# A minibinder for the chi subunit of DNA polymerase III

The target was the chi subunit of DNA polymerase III from Desulfacinum, and the sequence used may represent only one domain of it.

Target sequence: MGGELPQQDATPVQAVSSMGAEQKKGPIVRFDEESMTQEMIFVETTAREQRKDLCRWAEYFAEQGKRVLVLTDSTLGAQHLDQLLWSFSQPSFVPHRIVVEAEPNASFPEPVLIAVDPRLPLPADVVLCDAFPDLDALGRYPSIMHFVPLDDEQRKQESRRLWMEAKARGWELKHAAASRRGGNPKK

The site on the target included the helical residues E63, D82, Q83, W86 and S87, a loop running from S89 to F93, and the nearby P95, H96, P109, E110 and P111. It combined aromatic rings and prolines with polar and acidic groups.

The starting design was a helical minibinder of 69 residues: NAEYKRILFAEAAAVGLSPEEMKRVWKRYRRRLAKGGRPKEIIRKLVRKGKRLKAAGREISDSDEEEDQ

A model of the two together, with the target as the first chain:
């Protein structure tokens, strides 16, 4: 279930062509992203490991070429995540930037952005929520990840309510175990 | 360890390296560190090389090993 998130991509190919029947058949017609169903992934973790697990997912998505937005609930949380992205794994190198304001259509060279205000018009293919997600603000993003600390009953209960709210909005819901490595595309 | 990642990032950003170029610099840094080099000295040399290549319109790549020679 959660494993499908590491979207590799299906690009076929281009490859073989027997001839004219290649790329256009069946799976080709896709709508624009604005008309697609959003997905929300609930990742099991623990309170102690939540931010490290977030960093592993950020690295995984960034290595897949995705733009990652990390949302946290305070300036101190943003500073901690900024530091943790440098230190969570010795060989990792995940360029990132904290953003406090942005113009619409701003672009950033860093694959990972960290912000506190979920309404900033930041570009992202996936949002990793360190803060409890505000589904109204996040509906414009195609993929959202929420972390559920299994050792915290109150947070688990809040997450179950969030699941029901996202389901009522028609979002596609998935869950994943925290022990998944950030996805190793070469494996 | 995190301190040197942050230092390398700050210095490479100051000379205009892209995030992809920075990842290549980090890979070379780790290789030289394993050979016994000193962290800040390795960072300074690699960032200077990146600045020089950028000024010449080139990018840092994995095949730039000869320069250090």
């Amino acid at each position: 279930m959660g494993g499908e998130l590491p979207q590799q991509d299906a690009t076929p190919v281009q490859a073989v062509s027997s001839m004219g029947a290649e790329q256009k058949k069946g799976p080709i017609v896709r709508f624009d992203e604005e008309s697609m169903t959003q997905e929300m992934i609930f990742v099991e973790t623990t309170a102690r490991e939540q931010r490290k697990d977030l960093c592993r997912w950020a690295e995984y998505f960034a290595e897949q070429g995705k733009r990652v937005l990390v949302l946290t609930d305070s300036t101190l949380g943003a500073q901690h995540l900024d530091q943790l992205l440098w230190s969570f794994s010795q060989p990792s190198f995940v360029p990132h930037r904290i953003v406090v304001e942005a113009e619409p259509n701003a672009s950033f060279p860093e694959p990972v952005l960290i912000a506190v205000d979920p309404r900033l018009p930041l570009p992202a293919d996936v949002v990793l929520c360190d803060a409890f997600p505000d589904l109204d603000a996040l509906g414009r993003y195609p993929s959202i990840m929420h972390f559920v600390p299994l050792d915290d009953e109150q947070r688990k209960q809040e997450s179950r309510r969030l699941w029901m709210e996202a389901k009522a909005r028609g979002w596609e819901l998935k869950h994943a175990a925290a022990s998944r490595r950030g996805g190793n595309p070469k494996k | 360890n995190a301190e040197y990642k942050r230092i390398l990032f700050a210095e490479a950003a100051a000379v205009g390296l892209s995030p992809e170029e920075m990842k290549r610099v980090w890979k070379r840094y780790r290789r030289r560190l394993a050979k016994g080099g000193r962290p800040k000295e390795i960072i300074r040399k690699l960032v200077r090389k990146g600045k020089r290549l950028k000024a010449a319109g080139r990018e840092i790549s994995d095949s730039d090993e000869e320069e250090d020679q």

The binder's first helix lay against target W86 and the adjoining loop, while its second helix covered target P91 and F93. Each trial altered the parent sequence, meaning the best design up to that point, and was compared with it. All structures and outcomes were computed, and none was confirmed by experiment.

## The N-terminus and first helix

In trial 1, binding under R to D at position 6 was predicted to be severely impaired. Binder R6 had packed against target W86, whereas the variant could not be placed reliably on the target. Aspartate is short and favors helices poorly, and its negative charge may have been unwelcome near target D82.

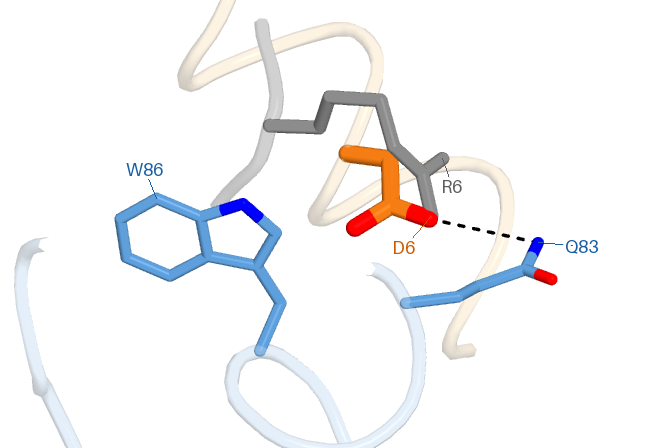
R to D at binder position 6, with the old side chain in gray, the new one in orange, and target Q83 and W86 in blue. Throughout, dashed lines are the polar contacts of just the one model drawn; the description keeps to bonds found in a majority of the models.

Trial 2 combined N to D at position 1 with F to I at position 9, and predicted binding was greatly diminished. Binder N1 had only grazed target Q90, and binder F9 had rested on target W86. No dependable binding arrangement emerged for the variant. Replacing a flat ring with a branched side chain may have spoiled the fit against tryptophan, but the two substitutions could not be judged separately.

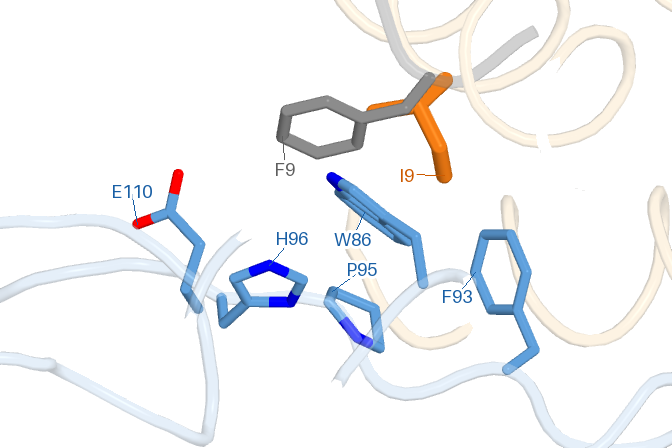
F to I at binder position 9, with target W86, F93, P95, H96 and E110.

With N to M at position 1 and E to V at position 59, in trial 3, the parent sequence was predicted to be outperformed as a binder. Binder M1 packed against target Q90, which asparagine had hardly reached, while binder position 59 made no lasting contact in either form. Binder W26 moved its hydrogen bond from the backbone of target P91 to that of Q90, and binder P19 lost contact with target P95 and P109. The longer, flexible methionine offered a plausible explanation, although a contribution from valine could not be excluded. Both substitutions were carried forward.

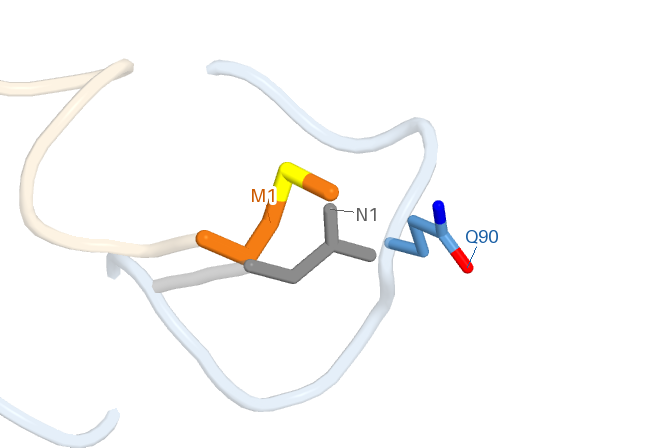
N to M at binder position 1, with target Q90.

Trial 4 made K to Y at position 5 and F to L at position 9: predicted binding deteriorated. In the parent sequence, binder K5 hydrogen-bonded to the backbone of target W86, S89, Q90 and S92 and packed against W86 and F93. The variant bound in a different arrangement, with Y5 against target A62, F93, P95 and P111 and hydrogen-bonded to the F93 backbone. Binder F9 had touched target W86, P95 and E110, but L9 lay against F93 instead. The new contacts apparently did not compensate for the old ones, though neither substitution could be blamed alone.

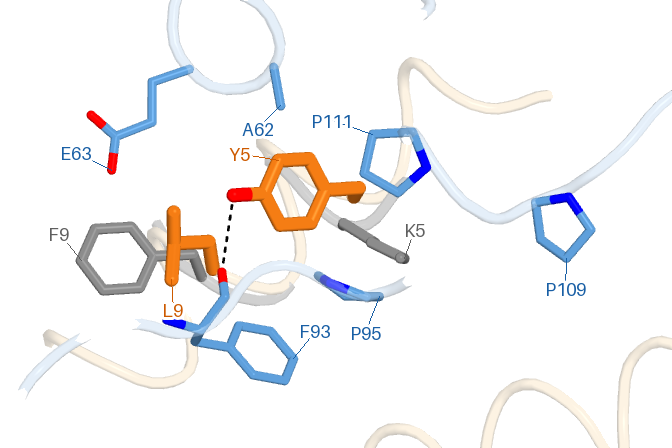
K to Y at binder position 5 and F to L at position 9, with the old binder laid onto the new pose beside target A62, E63, F93, P95, P109 and P111.

As a variant of the parent sequence, A to Y at position 2 with F to L at position 9, in trial 5, was a weaker predicted binder. Binder A2 had only brushed target W86, whereas Y2 packed against S89 and Q90. Binder L9 kept W86 and reached F93 but gave up P95 and E110. The binder shifted, gaining contacts from R6 to target Q83 and from P19 to target P95 and P109. However, its M1 left target Q90, and its K5 and L8 left target F93. Either the added bulk or the missing ring could have caused the displacement.

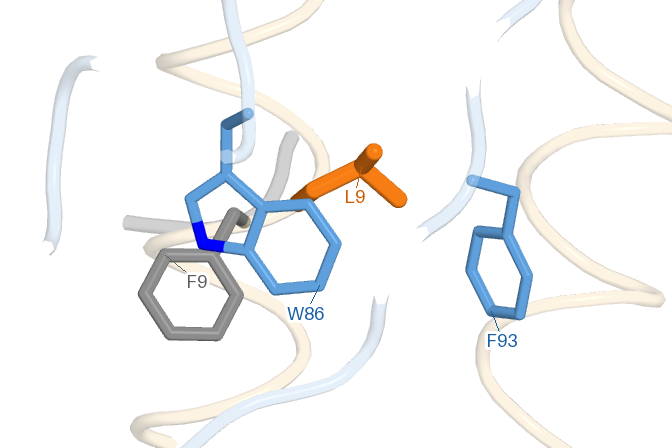
F to L at binder position 9, with the old binder laid onto the new pose beside target W86 and F93.

## The surface around target F93

In trial 6, modelled binding under L to F at position 8 was strongly impaired. Both side chains packed against target F93. In the variant, however, binder K23 lost its contact with that ring, and binder W26 lost its hydrogen bond to the target Q90 backbone. Several binder residues shared F93, so a larger side chain may have crowded its neighbors.

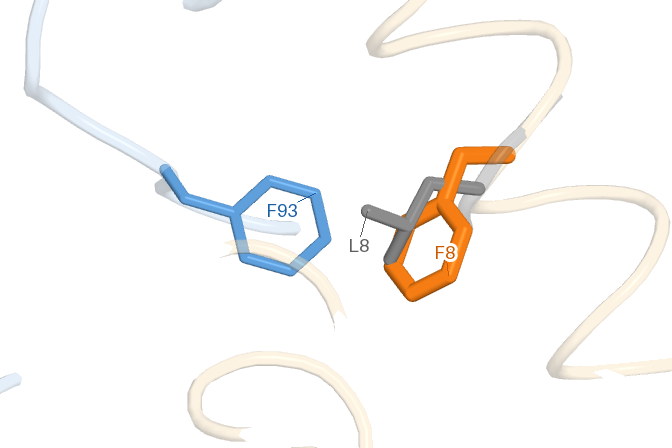
L to F at binder position 8, with target F93.

Trial 7 introduced W to M at position 26, and predicted binding was sharply diminished. Binder W26 had both packed against target F93 and hydrogen-bonded to the Q90 backbone. M26 instead lay against target A62, P95 and P111 in a shifted complex. Binder P19 and M22 picked up proline contacts, but P19 left target P111, M1 left target Q90 and K5 left target F93. Methionine has neither the broad ring nor the NH donor of tryptophan, which together probably held the second helix in place.

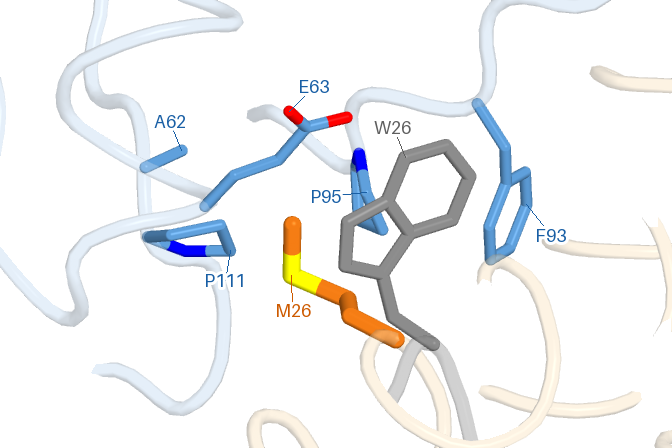
W to M at binder position 26, with the old binder laid onto the new pose beside target A62, E63, F93, P95 and P111.

With M to F at position 22, in trial 8, the parent sequence was expected to remain by far the better binder. F22 packed against target F93 as methionine had, but binder M1, L8 and P19 lost their contacts with target Q90, F93 and P111, respectively. As at position 8, a rigid ring seemed to fit less well than an aliphatic side chain.

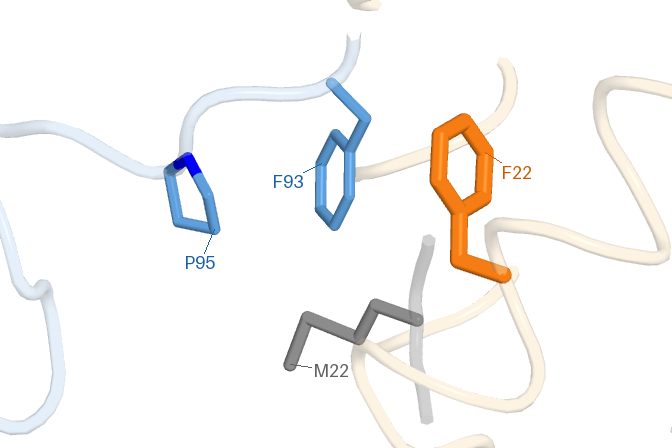
M to F at binder position 22, with target F93 and P95.

## Charged side chains facing the target

Trial 9 made K to E at position 5: predicted binding deteriorated severely. The lysine's hydrogen bonds to the backbone from target W86 to S92 gave way to a complex with no well-defined arrangement. Backbone carbonyls at the end of a helix can gather around a lysine ammonium group. Glutamate cannot donate hydrogen bonds to them and was probably repelled.

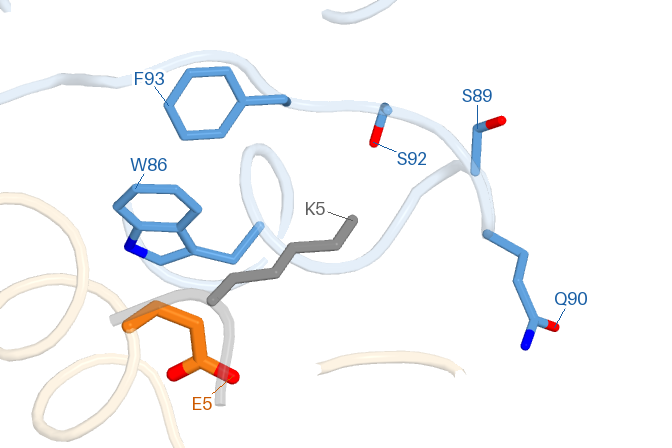
K to E at binder position 5, with target W86, S89, Q90, S92 and F93.

The variant in trial 10, R to E at position 6 with K to A at position 23, was a weaker predicted binder than the parent sequence. In the parent, binder R6 formed a salt bridge with target D82, and binder K23 formed salt bridges with target E59 and E63. All were lost. Binder E6 still packed against target W86, but A23 scarcely reached F93, on which the lysine had rested. The result suggested that these acidic patches favored basic partners, without separating the two positions.

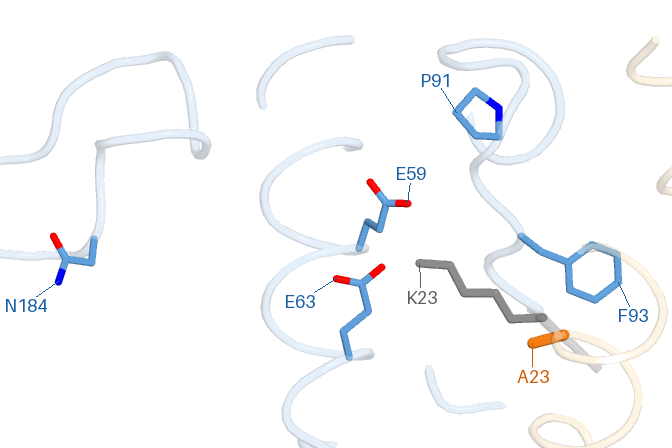
K to A at binder position 23, with target E59, E63, P91 and F93.

In trial 11, binding under R to S at position 6 was predicted to be impaired. Binder S6 retained contact with target W86 but could not form the salt bridge to D82. Because even a neutral replacement was unfavorable, arginine's charge and reach appeared useful in their own right.

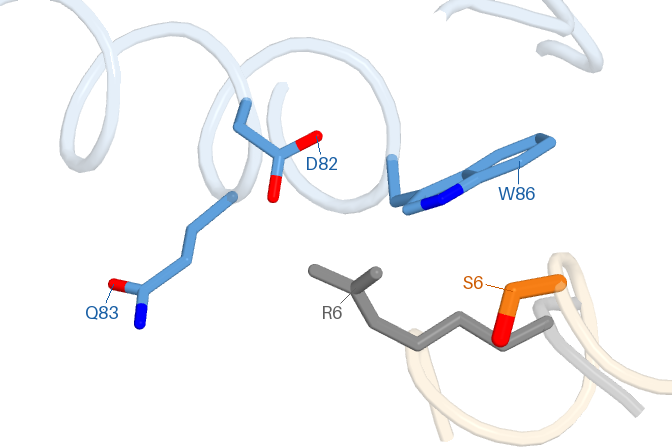
R to S at binder position 6, with target D82, Q83 and W86.

## The W86 region and the binder's periphery

Trial 12 introduced F to H at position 9, and predicted binding was enhanced. Binder H9 kept the packing against target W86 and E110 but no longer touched P95, and binder R6 gained a hydrogen bond to target Q83. Histidine preserved the flat ring that isoleucine and leucine had lacked, and its smaller size and greater polarity may have suited a position beside glutamate. The substitution was carried forward.

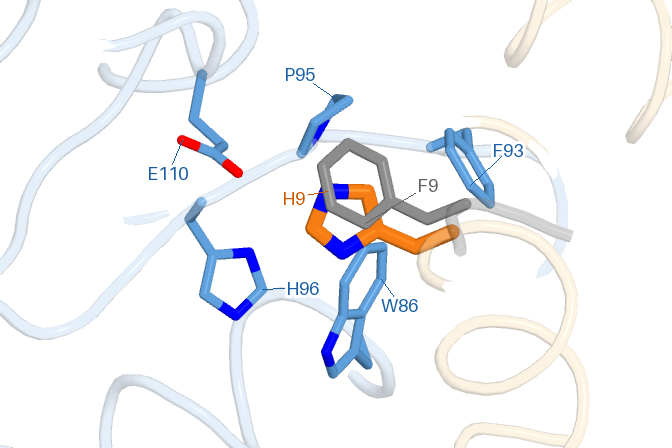
F to H at binder position 9, with target W86, F93, P95, H96 and E110.

With K to F at position 5 and R to M at position 30, in trial 13, the parent sequence was predicted to stay much the better binder. Binder K5 had hydrogen-bonded to the target loop backbone and the S92 side chain, and binder R30 had packed against target P91. The variant's position on the target was uncertain. Phenylalanine's inability to supply those hydrogen bonds was a likely cause, although the effect of position 30 was not isolated.

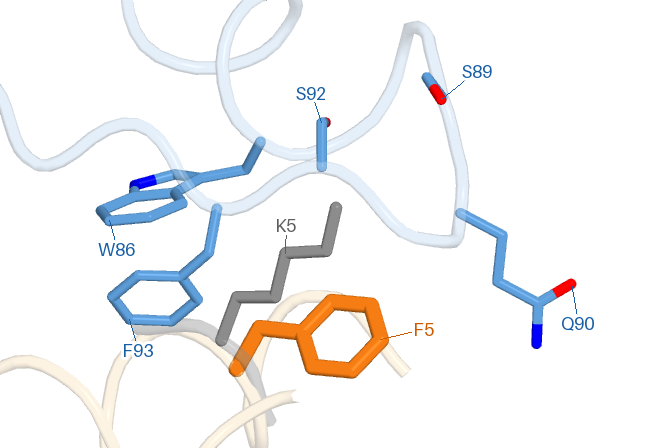
K to F at binder position 5, with the variant laid onto the earlier design's pose beside target W86, S89, Q90, S92 and F93.

Trial 14 made K to A at position 51: predicted binding held about steady. This position, in the binder's third helix, had no persistent target contact with either side chain, which probably explained the tolerance. The parent sequence was kept.

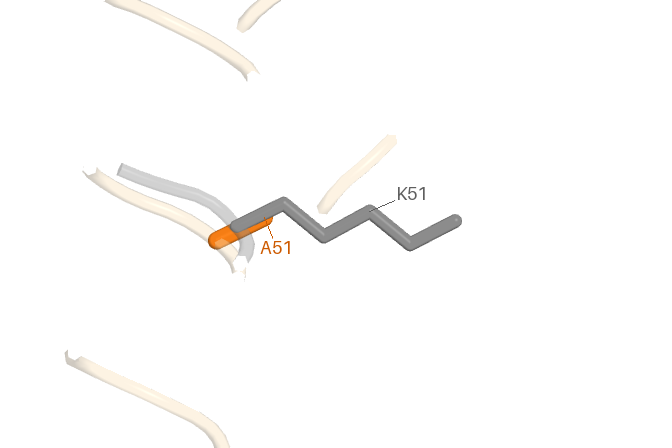
K to A at binder position 51, with no target residue close enough to be drawn.

As a variant of the parent sequence, K to R at position 5, in trial 15, was a far weaker predicted binder. Although the positive charge remained, no reliable complex was obtained to replace the one in which lysine engaged the target loop. The broad, planar guanidinium group probably could not occupy a space suited to lysine's compact tip, suggesting that shape mattered as well as charge.

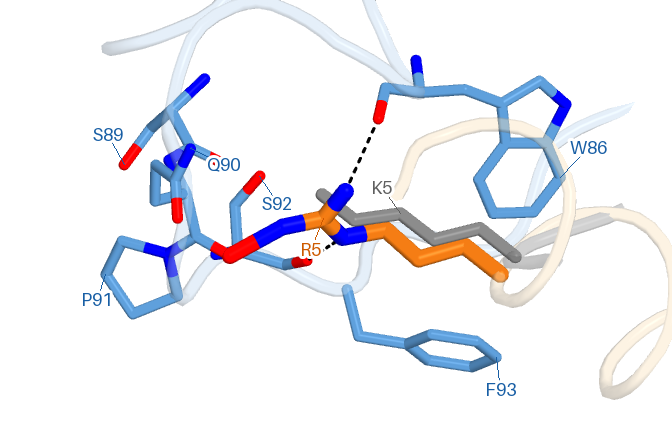
K to R at binder position 5, with target W86, S89, Q90, P91, S92 and F93.

In trial 16, computed binding under M to D at position 1 was impaired. Binder M1 had packed against target S87 and Q90, whereas D1 made no sustained contact. Binder A2 gained packing on target S87 and binder H9 a hydrogen bond to target E110, but the salt bridge from binder R6 and the hydrogen bond from binder W26 disappeared. Methionine thus appeared to steady this edge of the interface better than a short acidic side chain.

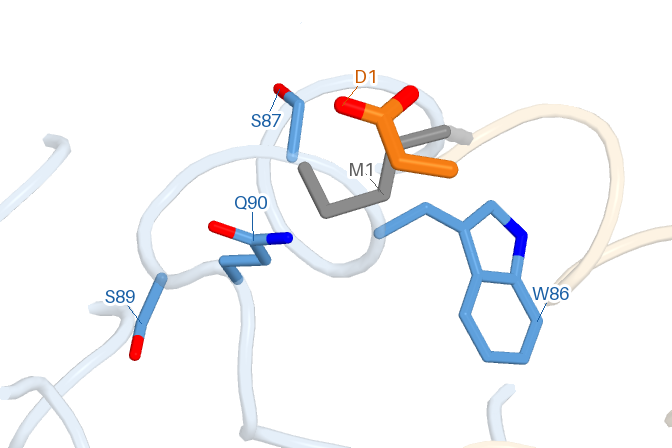
M to D at binder position 1, with target W86, S87, S89 and Q90.

## The complete interface

The best design came from trial 12 and carried N to M at position 1, F to H at position 9 and E to V at position 59. It was predicted to bind far better than the starting design, and its interface was modelled with confidence.

Final sequence: MAEYKRILHAEAAAVGLSPEEMKRVWKRYRRRLAKGGRPKEIIRKLVRKGKRLKAAGRVISDSDEEEDQ

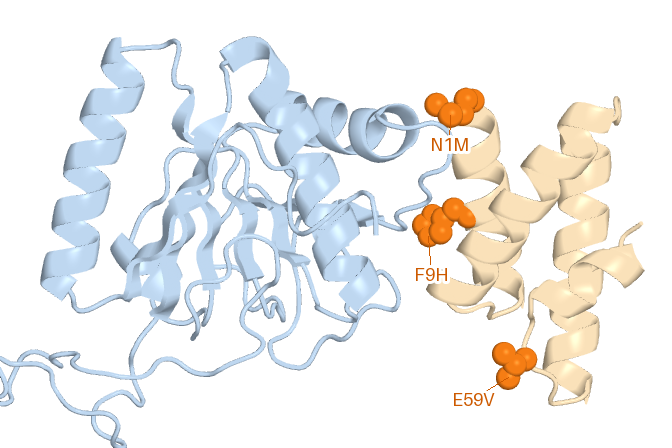
The whole final complex, with the target in pale blue, the binder in pale orange, and the side chains that differ from the start as orange spheres.

The predictions favored a binder anchored on target W86, F93 and the loop between them. Binder position 5 called for lysine to hydrogen-bond with that loop, and even arginine was a poor replacement. Position 26 favored tryptophan, which packed against target F93 while bonding to the Q90 backbone, and positions 8 and 22 favored leucine and methionine around the same ring. Arginine at position 6 complemented target D82 and Q83, and lysine at position 23 paired with target E63, although that lysine was never replaced on its own. A small polar ring suited position 9, between target W86 and E110, and methionine suited position 1, over target S87 and Q90. The predictions argued against acidic residues at binder positions 1, 5 and 6, against phenylalanine at positions 8 and 22, and against trading the hydrogen bonds of K5 or W26 for nonpolar packing.